Student: What is the target?

Tutor: It is a bacterial DUF523 domain-containing protein, possibly just one domain of it. The site combines a helix, neighbouring strands and both ends of the chain.

Student: Here are the sequences.

Target: MIFISACLVGQNVRYDGGNKLNNNLKKLVDQGIAKPICPEILGGLSTPRNPAEIVGGDGFDVLENKAKIIDNQGNDVTQEYVNGAMKALDTCQKMNCKTLILKSDSPTCSSENIYTGEFNGNKKQGVGIFSALLIKNGIQVYNEKNYNI

Starting minibinder, 65 residues: NPMSRKEREELLRELRQAGFTEFSSLSDILEFIIRKGKMPDPNSEEDFDRFIEELRELREALAHV

Co-folded model of the target and the binder:
């Protein structure tokens, strides 16, 4: 089963209560060919919620306890994000998922670039914590910009 | 643009060789196509609509050898 980030298929699960609808990806879910997933909601995070960034590295560093996920009010939300990513991985493994299409520019779902942890719009190369877990488990991750390459 | 007849026949052969049948899920067939880099242009809704229909046609064609 292929999973797609829930915000890409029109679910209002982003930190600001919005979505990033991609009409073609939504067609796959509407046709029952793919399923939506949102690790942050699985982790018990609310919608809306304070935006968060990885501080001190990327998703691999978070999983190694070398970095943290901090919200824009300075709260450490690492445990909630990690727990949600672990629940999402369990769901993917139970459904024999080998491929996902995940939202870019997310502390959870990014597979190419993340925000720097400075809360200033700057980006660096790196992955979110869910993408890091997926890669460690041999699962292939695409985003909304590269799934057709 | 939709798959050419030659491209469709090659993909159908690859699906058969990988063990896909008319009973395989469209999700599993799609996952195979994504990994082969054969997805349609993401900026064309018309090409994507046709692609979804081609997925169904490919699965049905797996019943005929």
């Amino acid at each position: 089963m292929i999973f797609i980030s829930a915000c890409l298929v029109g679910q209002n699960v982003r930190y600001d209560g919005g979505n990033k609808l991609n009409n073609n990806l939504k067609k796959l879910v509407d046709q029952g060919i793919a399923k939506p997933i949102c690790p942050e909601i699985l982790g018990g995070l609310s919608t809306p919620r304070n935006p968060a960034e990885i501080v001190g590295g990327d998703g691999f560093d978070v999983l190694e306890n070398k970095a943290k996920i901090i919200d824009n009010q300075g709260n450490d939300v690492t445990q909630e994000y990690v727990n949600g990513a672990m629940k999402a991985l369990d769901t993917c493994q139970k459904m024999n998922c080998k491929t996902l299409i995940l939202k870019s520019d997310s502390p959870t779902c990014s597979s190419e670039n993340i925000y720097t942890g400075e809360f200033n719009g700057n980006k660096k190369q790196g992955v979110g914590i869910f993408s890091a877990l997926l890669i460690k488990n041999g699962i292939q991750v695409y985003n909304e910009k590269n799934y057709n390459i | 643009n939709p798959m050419s007849r030659k491209e469709r026949e090659e993909l159908l052969r690859e699906l058969r060789q990988a063990g896909f049948t008319e009973f395989s899920s469209l999700s599993d067939i799609l996952e195979f196509i994504i990994r082969k880099g054969k997805m349609p242009d993401p900026n064309s809704e018309e090409d994507f609509d046709r692609f979804i229909e081609e997925l169904r046609e490919l699965r049905e064609a797996l019943a005929h050898v």

How do they meet?

Tutor: The binder's second helix lies against target Ile2, Leu28, Ile33, Thr99 and Tyr142. The following loop reaches target Tyr147 and Asn148, and the third helix runs along target Asn23 to Gln31. All structures and binding outcomes here come from a model's predictions, not from measurement. Each trial edits the binder and is compared with the incumbent, the best design so far.

Student: What does glutamate 31 to tryptophan do?

Tutor: The modelled interface deteriorates. Glu31, in the second helix, hydrogen-bonds to target Thr99 and the backbone of Lys98 and Thr99. Tryptophan still touches both but loses those bonds and the contact with target Ile2, suggesting that bulk cannot replace a polar partner here.

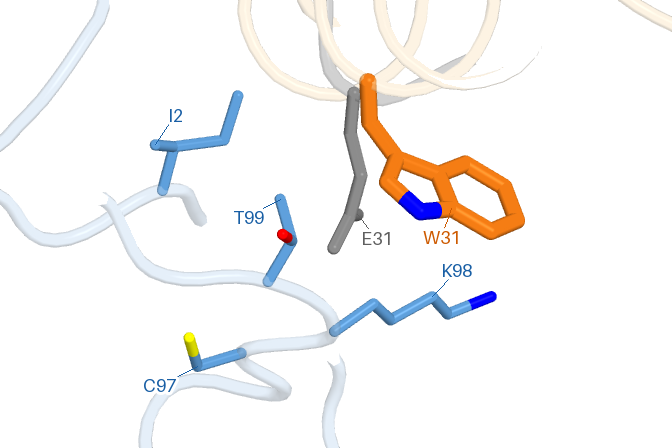
Glutamate 31 to tryptophan near target Ile2, Lys98 and Thr99, with the old side chain gray, the new one orange and target residues blue. Throughout, dashed lines are the polar contacts of just the one model drawn; only those that persist from model to model count as bonds in the text.

Student: And glutamate 45 to lysine with phenylalanine 48 to tyrosine?

Tutor: That comes out far behind in the prediction, with no reliable placement. In the third helix, Glu45 bonds to target Asn23, while Phe48 rests against target Asn24, Leu28 and Tyr147. A positive charge near target Lys27 or a hydroxyl beside Leu28 could each be responsible.

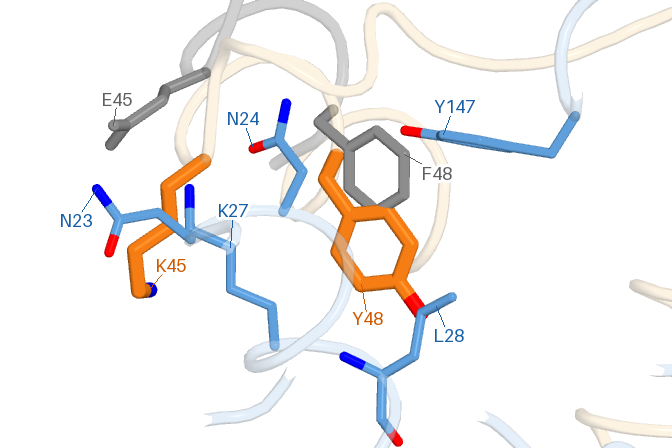
Glutamate 45 to lysine and phenylalanine 48 to tyrosine, overlaid on the earlier pose near target Asn23, Lys27 and Leu28.

Student: Glycine 37 to serine with glutamate 45 to leucine?

Tutor: The prediction is about level, so the incumbent stays. Loop position 37 only grazes target Ile149 either way. Leu45 trades the hydrogen bond to target Asn23 for contact with Asn23 and Lys27, which may compensate.

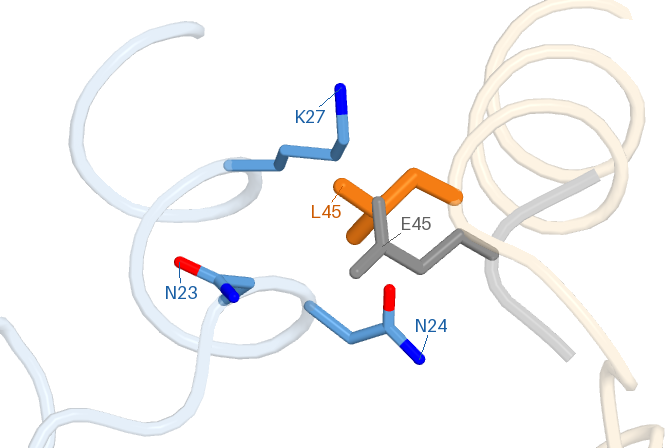
Glutamate 45 to leucine beside target Asn23, Asn24 and Lys27.

Student: What about glutamate 31 to aspartate?

Tutor: The modelled interface improves, making this the incumbent. Asp31 keeps the Ile2 contact and Thr99 hydrogen bond on the target but gives up the backbone bonds. The shorter acid evidently suffices, though the contacts don't explain the gain.

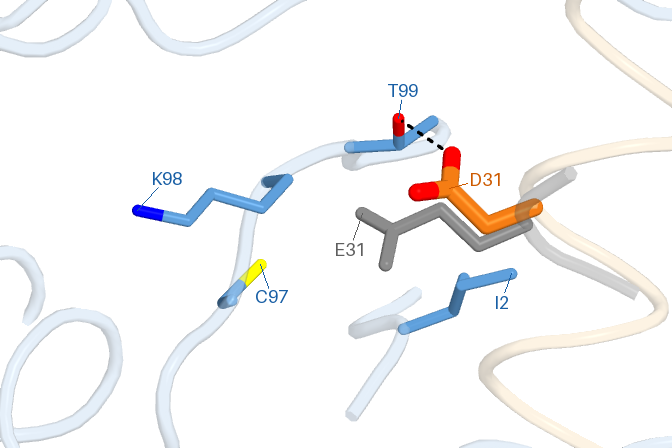
Glutamate 31 to aspartate beside target Ile2, Lys98 and Thr99.

Student: Leucine 30 to tryptophan?

Tutor: By the model, it is much less likely to bind, and its position becomes uncertain. Leu30, in the second helix, nestles among the target's hydrophobic Ile2, Leu28 and Ile33. Tryptophan is probably too large for that space.

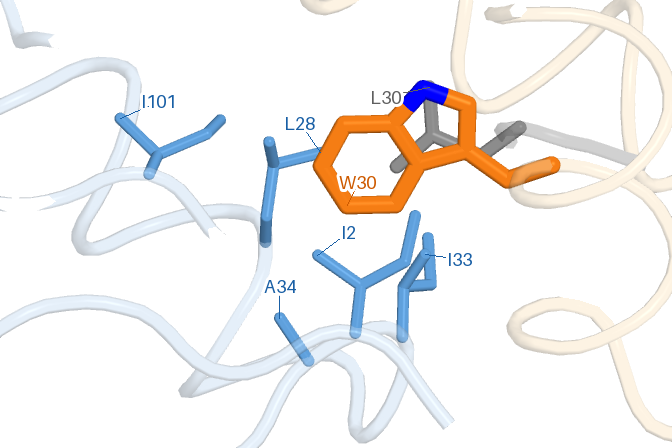
Leucine 30 to tryptophan among target Ile2, Leu28 and Ile33.

Student: How do asparagine 43 to glutamine and isoleucine 52 to leucine fare?

Tutor: They come out ahead in the prediction, and both are carried forward. Loop residue 43 loses its faint contact with target Asn24. Ile52 sat against target Lys27, Leu28 and Gln31, which Leu52 only brushes. Meanwhile binder Phe48 gains target Lys27, and binder Arg35 swaps its bonds to Lys98 and Thr99 for contact with Gln140. The helices may settle better, but neither edit can be credited alone.

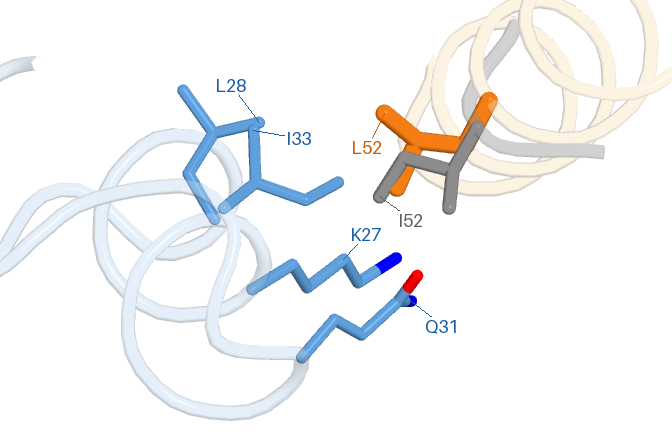
Isoleucine 52 to leucine near target Lys27, Leu28, Gln31 and Ile33.

Student: Glutamate 54 to isoleucine?

Tutor: The modelled interface is essentially unchanged, and the edit is dropped. Neither side chain at this third-helix position keeps contact with the target.

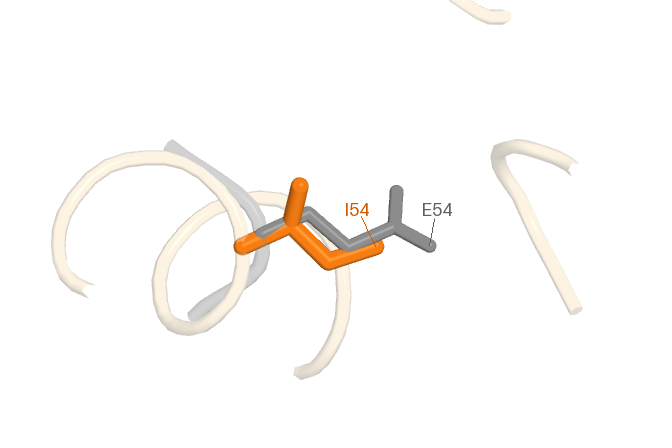
Glutamate 54 to isoleucine, with no target residue close enough to draw.

Student: Aspartate 31 to glutamate with aspartate 47 to glutamate?

Tutor: The prediction shows about a tie, leaving the incumbent in place. Glu31 regains the backbone bonds to target Lys98 and Thr99, while position 47 stays off the interface. Extra hydrogen bonds need not bring a gain, and aspartate's earlier edge may depend on context.

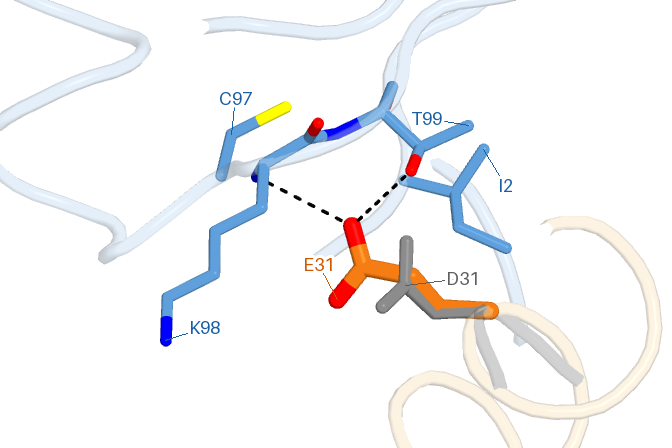
Aspartate 31 to glutamate beside target Ile2, Lys98 and Thr99.

Student: Methionine 39 to leucine with leucine 52 to arginine?

Tutor: The pair falls far behind, and the model cannot dock it with confidence. Met39, in the loop, lies against target Tyr147 and Asn148 and bonds backbone to backbone with Ile149. Branched leucine might fit poorly there, or Arg52 might be repelled by target Lys27.

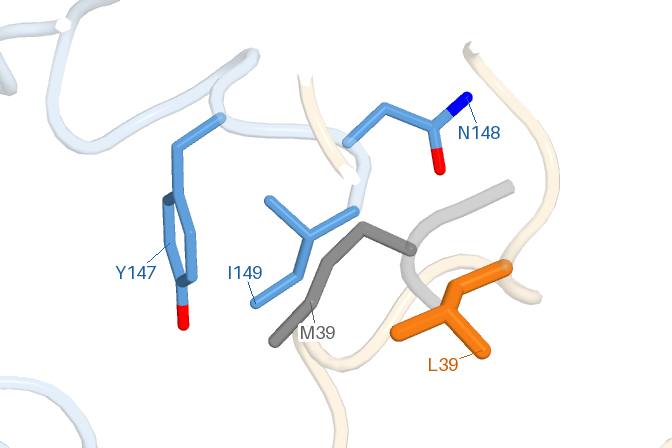
Methionine 39 to leucine near target Tyr147, Asn148 and Ile149.

Student: And methionine 39 to asparagine?

Tutor: The modelled interface deteriorates sharply. Asn39 only skims those target residues and loses the backbone bond. Other binder residues pick up target Ile149 without making up for it. Methionine's long, flexible, nonpolar side chain seems to secure this end of the target.

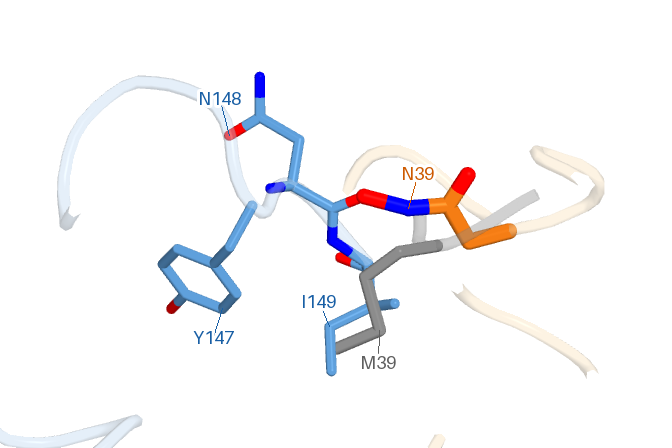
Methionine 39 to asparagine near target Tyr147, Asn148 and Ile149.

Student: Leucine 30 to phenylalanine with glutamate 45 to tyrosine?

Tutor: That design is far less likely to bind, by the model. Phe30 keeps leucine's partners and adds target Ile149, but Tyr45 loses the hydrogen bond to target Asn23 and the salt bridge Glu45 now makes with Lys27. Binder Met39 also leaves target Tyr147. Crowding at 30, lost contacts at 45, or both could explain it.

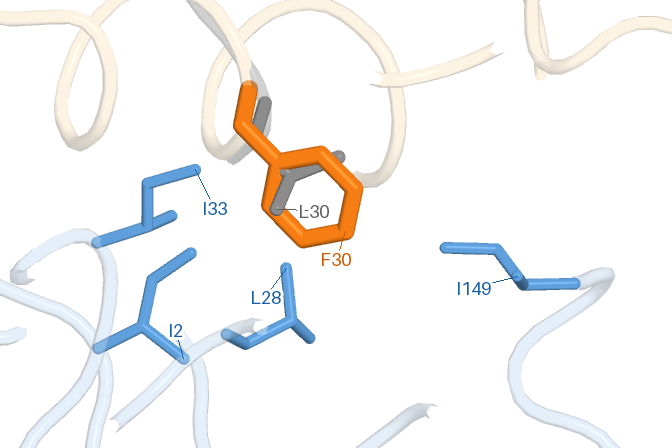
Leucine 30 to phenylalanine among target Ile2, Leu28, Ile33 and Ile149.

Student: Leucine 30 to valine with aspartate 31 to serine?

Tutor: The modelled interface holds about steady, and neither is kept. Val30 loses target Leu28 but retains Ile2 and Ile33, and Ser31 still bonds to target Thr99. This suggests that 30 tolerates shrinking and that 31 needs a hydrogen-bonding group more than a charge.

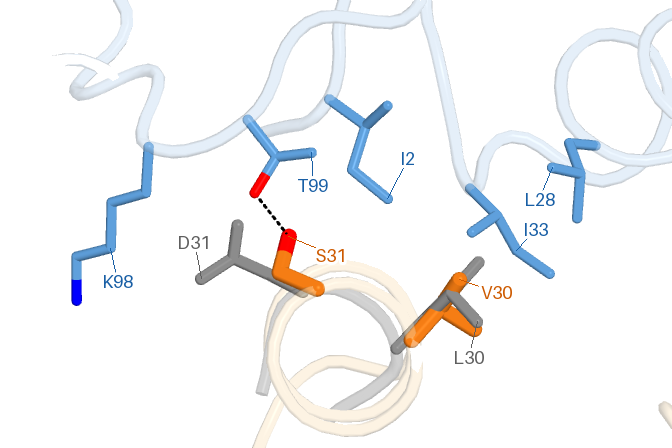
Leucine 30 to valine and aspartate 31 to serine near target Ile2, Leu28, Ile33 and Thr99.

Student: Phenylalanine 48 to serine with leucine 52 to asparagine?

Tutor: They come out far behind in the prediction, without a dependable binding position. Phe48 covers target Asn24, Lys27 and Leu28, with Leu52 close by. Smaller polar residues presumably strip away that hydrophobic cover, though their shares can't be separated.

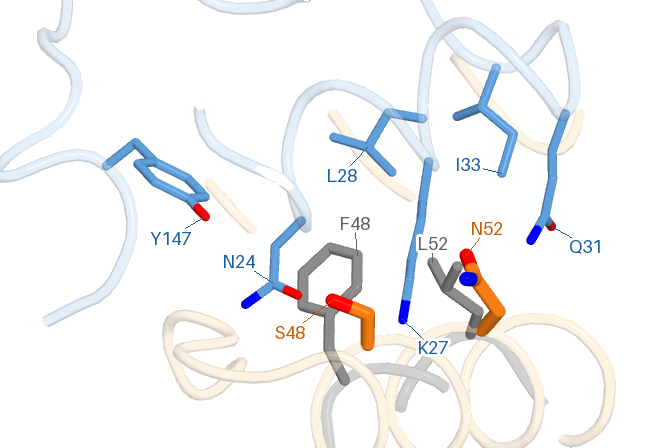
Phenylalanine 48 to serine and leucine 52 to asparagine, overlaid on the earlier pose near target Asn24, Lys27 and Leu28.

Student: Arginine 35 to aspartate?

Tutor: The modelled interface deteriorates. Arg35, in the second helix, sits near the like-charged target Lys98, so an acid might seem attractive. But Asp35 forms no salt bridge, loses target Gln140 and scarcely reaches Tyr142. Reach may matter more than charge here.

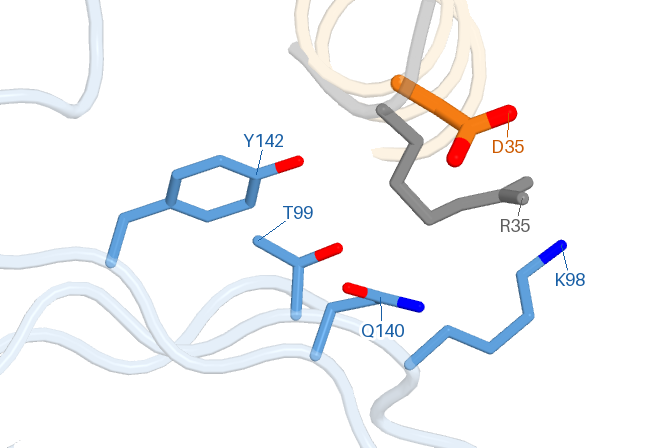
Arginine 35 to aspartate near target Lys98, Gln140 and Tyr142.

Student: Proline 42 to alanine with glutamine 43 to aspartate?

Tutor: This design is more likely to bind, by the model, and becomes the incumbent. Ala42, like proline, hardly meets the target. Gln43 had no lasting contact, whereas Asp43 bonds to target Asn24 through its backbone and to Asn148 through its side chain. That link plausibly helps, though removing proline may also free the loop.

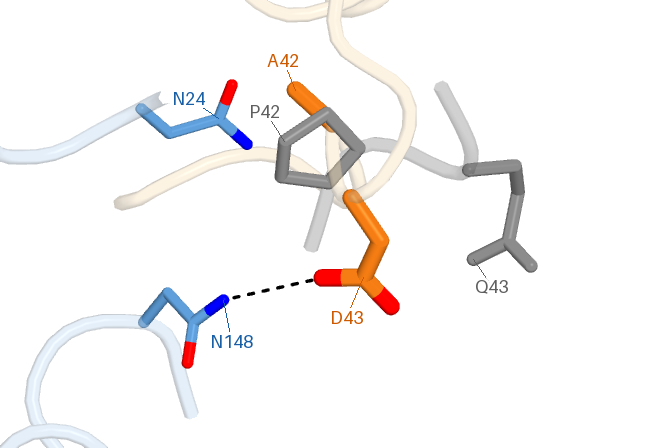
Proline 42 to alanine and glutamine 43 to aspartate near target Asn24 and Asn148.

Student: Aspartate 43 to leucine?

Tutor: It comes out behind in the prediction. The backbone bond to target Asn24 survives, but leucine's nonpolar side chain cannot bond to Asn148. With Ala42 unchanged, this supports a contribution from aspartate itself.

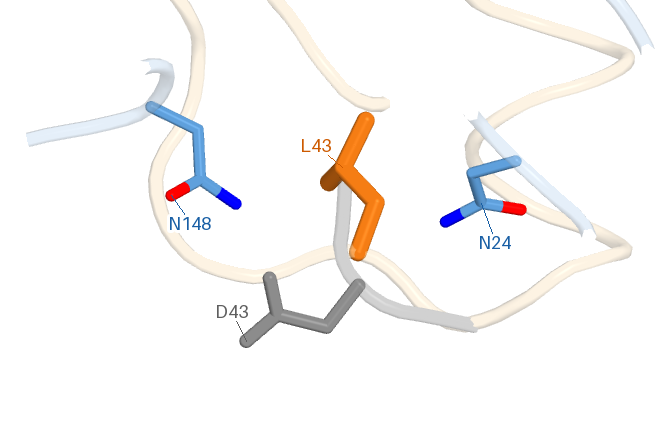
Aspartate 43 to leucine near target Asn24 and Asn148.

Student: Aspartate 31 to glutamate with glutamate 45 to aspartate?

Tutor: The modelled interface deteriorates. Glu31 adds contacts around target Lys98 and Thr99, but Asp45 loses the Asn23 bond and Lys27 salt bridge, and binder Asp43 loses its bonds too. The shorter reach at 45 is a plausible cause, though it isn't isolated.

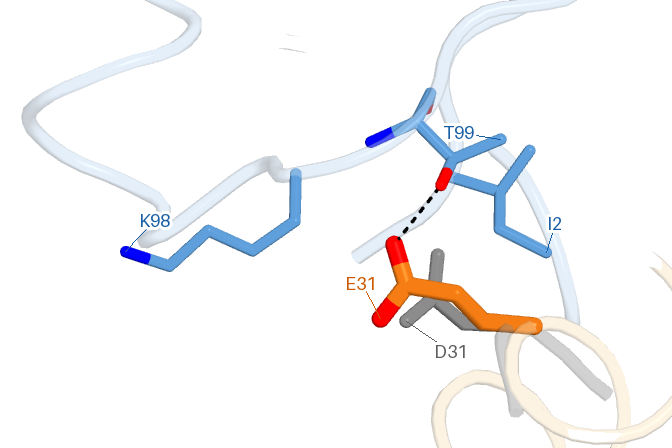
Aspartate 31 to glutamate beside target Ile2, Lys98 and Thr99.

Student: Which design is best overall?

Tutor: The one carrying Asp31, Ala42, Asp43 and Leu52. It comes out far ahead of the start, with a confidently predicted interface.

Final sequence: NPMSRKEREELLRELRQAGFTEFSSLSDILDFIIRKGKMPDADSEEDFDRFLEELRELREALAHV

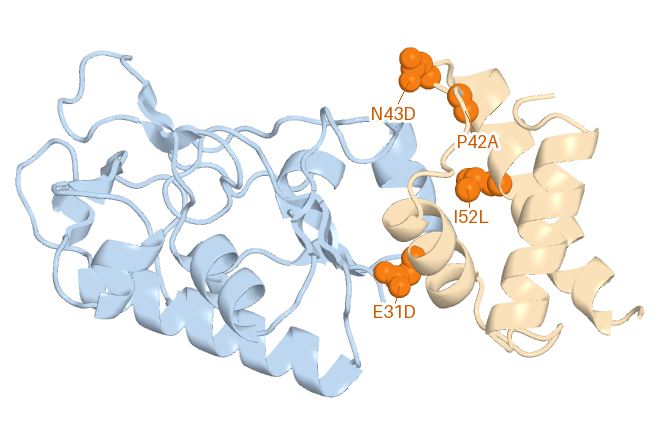
The final complex, with the target pale blue, the binder pale orange and side chains that differ from the start as orange spheres.

Student: So what does this target want from a binder?

Tutor: The predictions favor a modest aliphatic residue at 30 against target Ile2 and Ile33, methionine at 39 against Tyr147, and hydrophobic residues at 48 and 52 near Leu28. Around these they favor a small hydrogen-bonding residue at 31 for target Thr99, a long side chain at 35 for Gln140, and aspartate at 43 for Asn148. Glutamate at 45 suits target Asn23 and Lys27, though leucine was tolerated in one pairing. Binder Ser27, Asp49 and Arg56 also make polar contacts, but remain untested.

The predictions argue against tryptophan at 30 or 31, a short polar residue at 39, aspartate at 35 and leucine at 43. Less certainly, since those edits came in pairs, they discourage positive charges near target Lys27 and small polar residues at 48 and 52.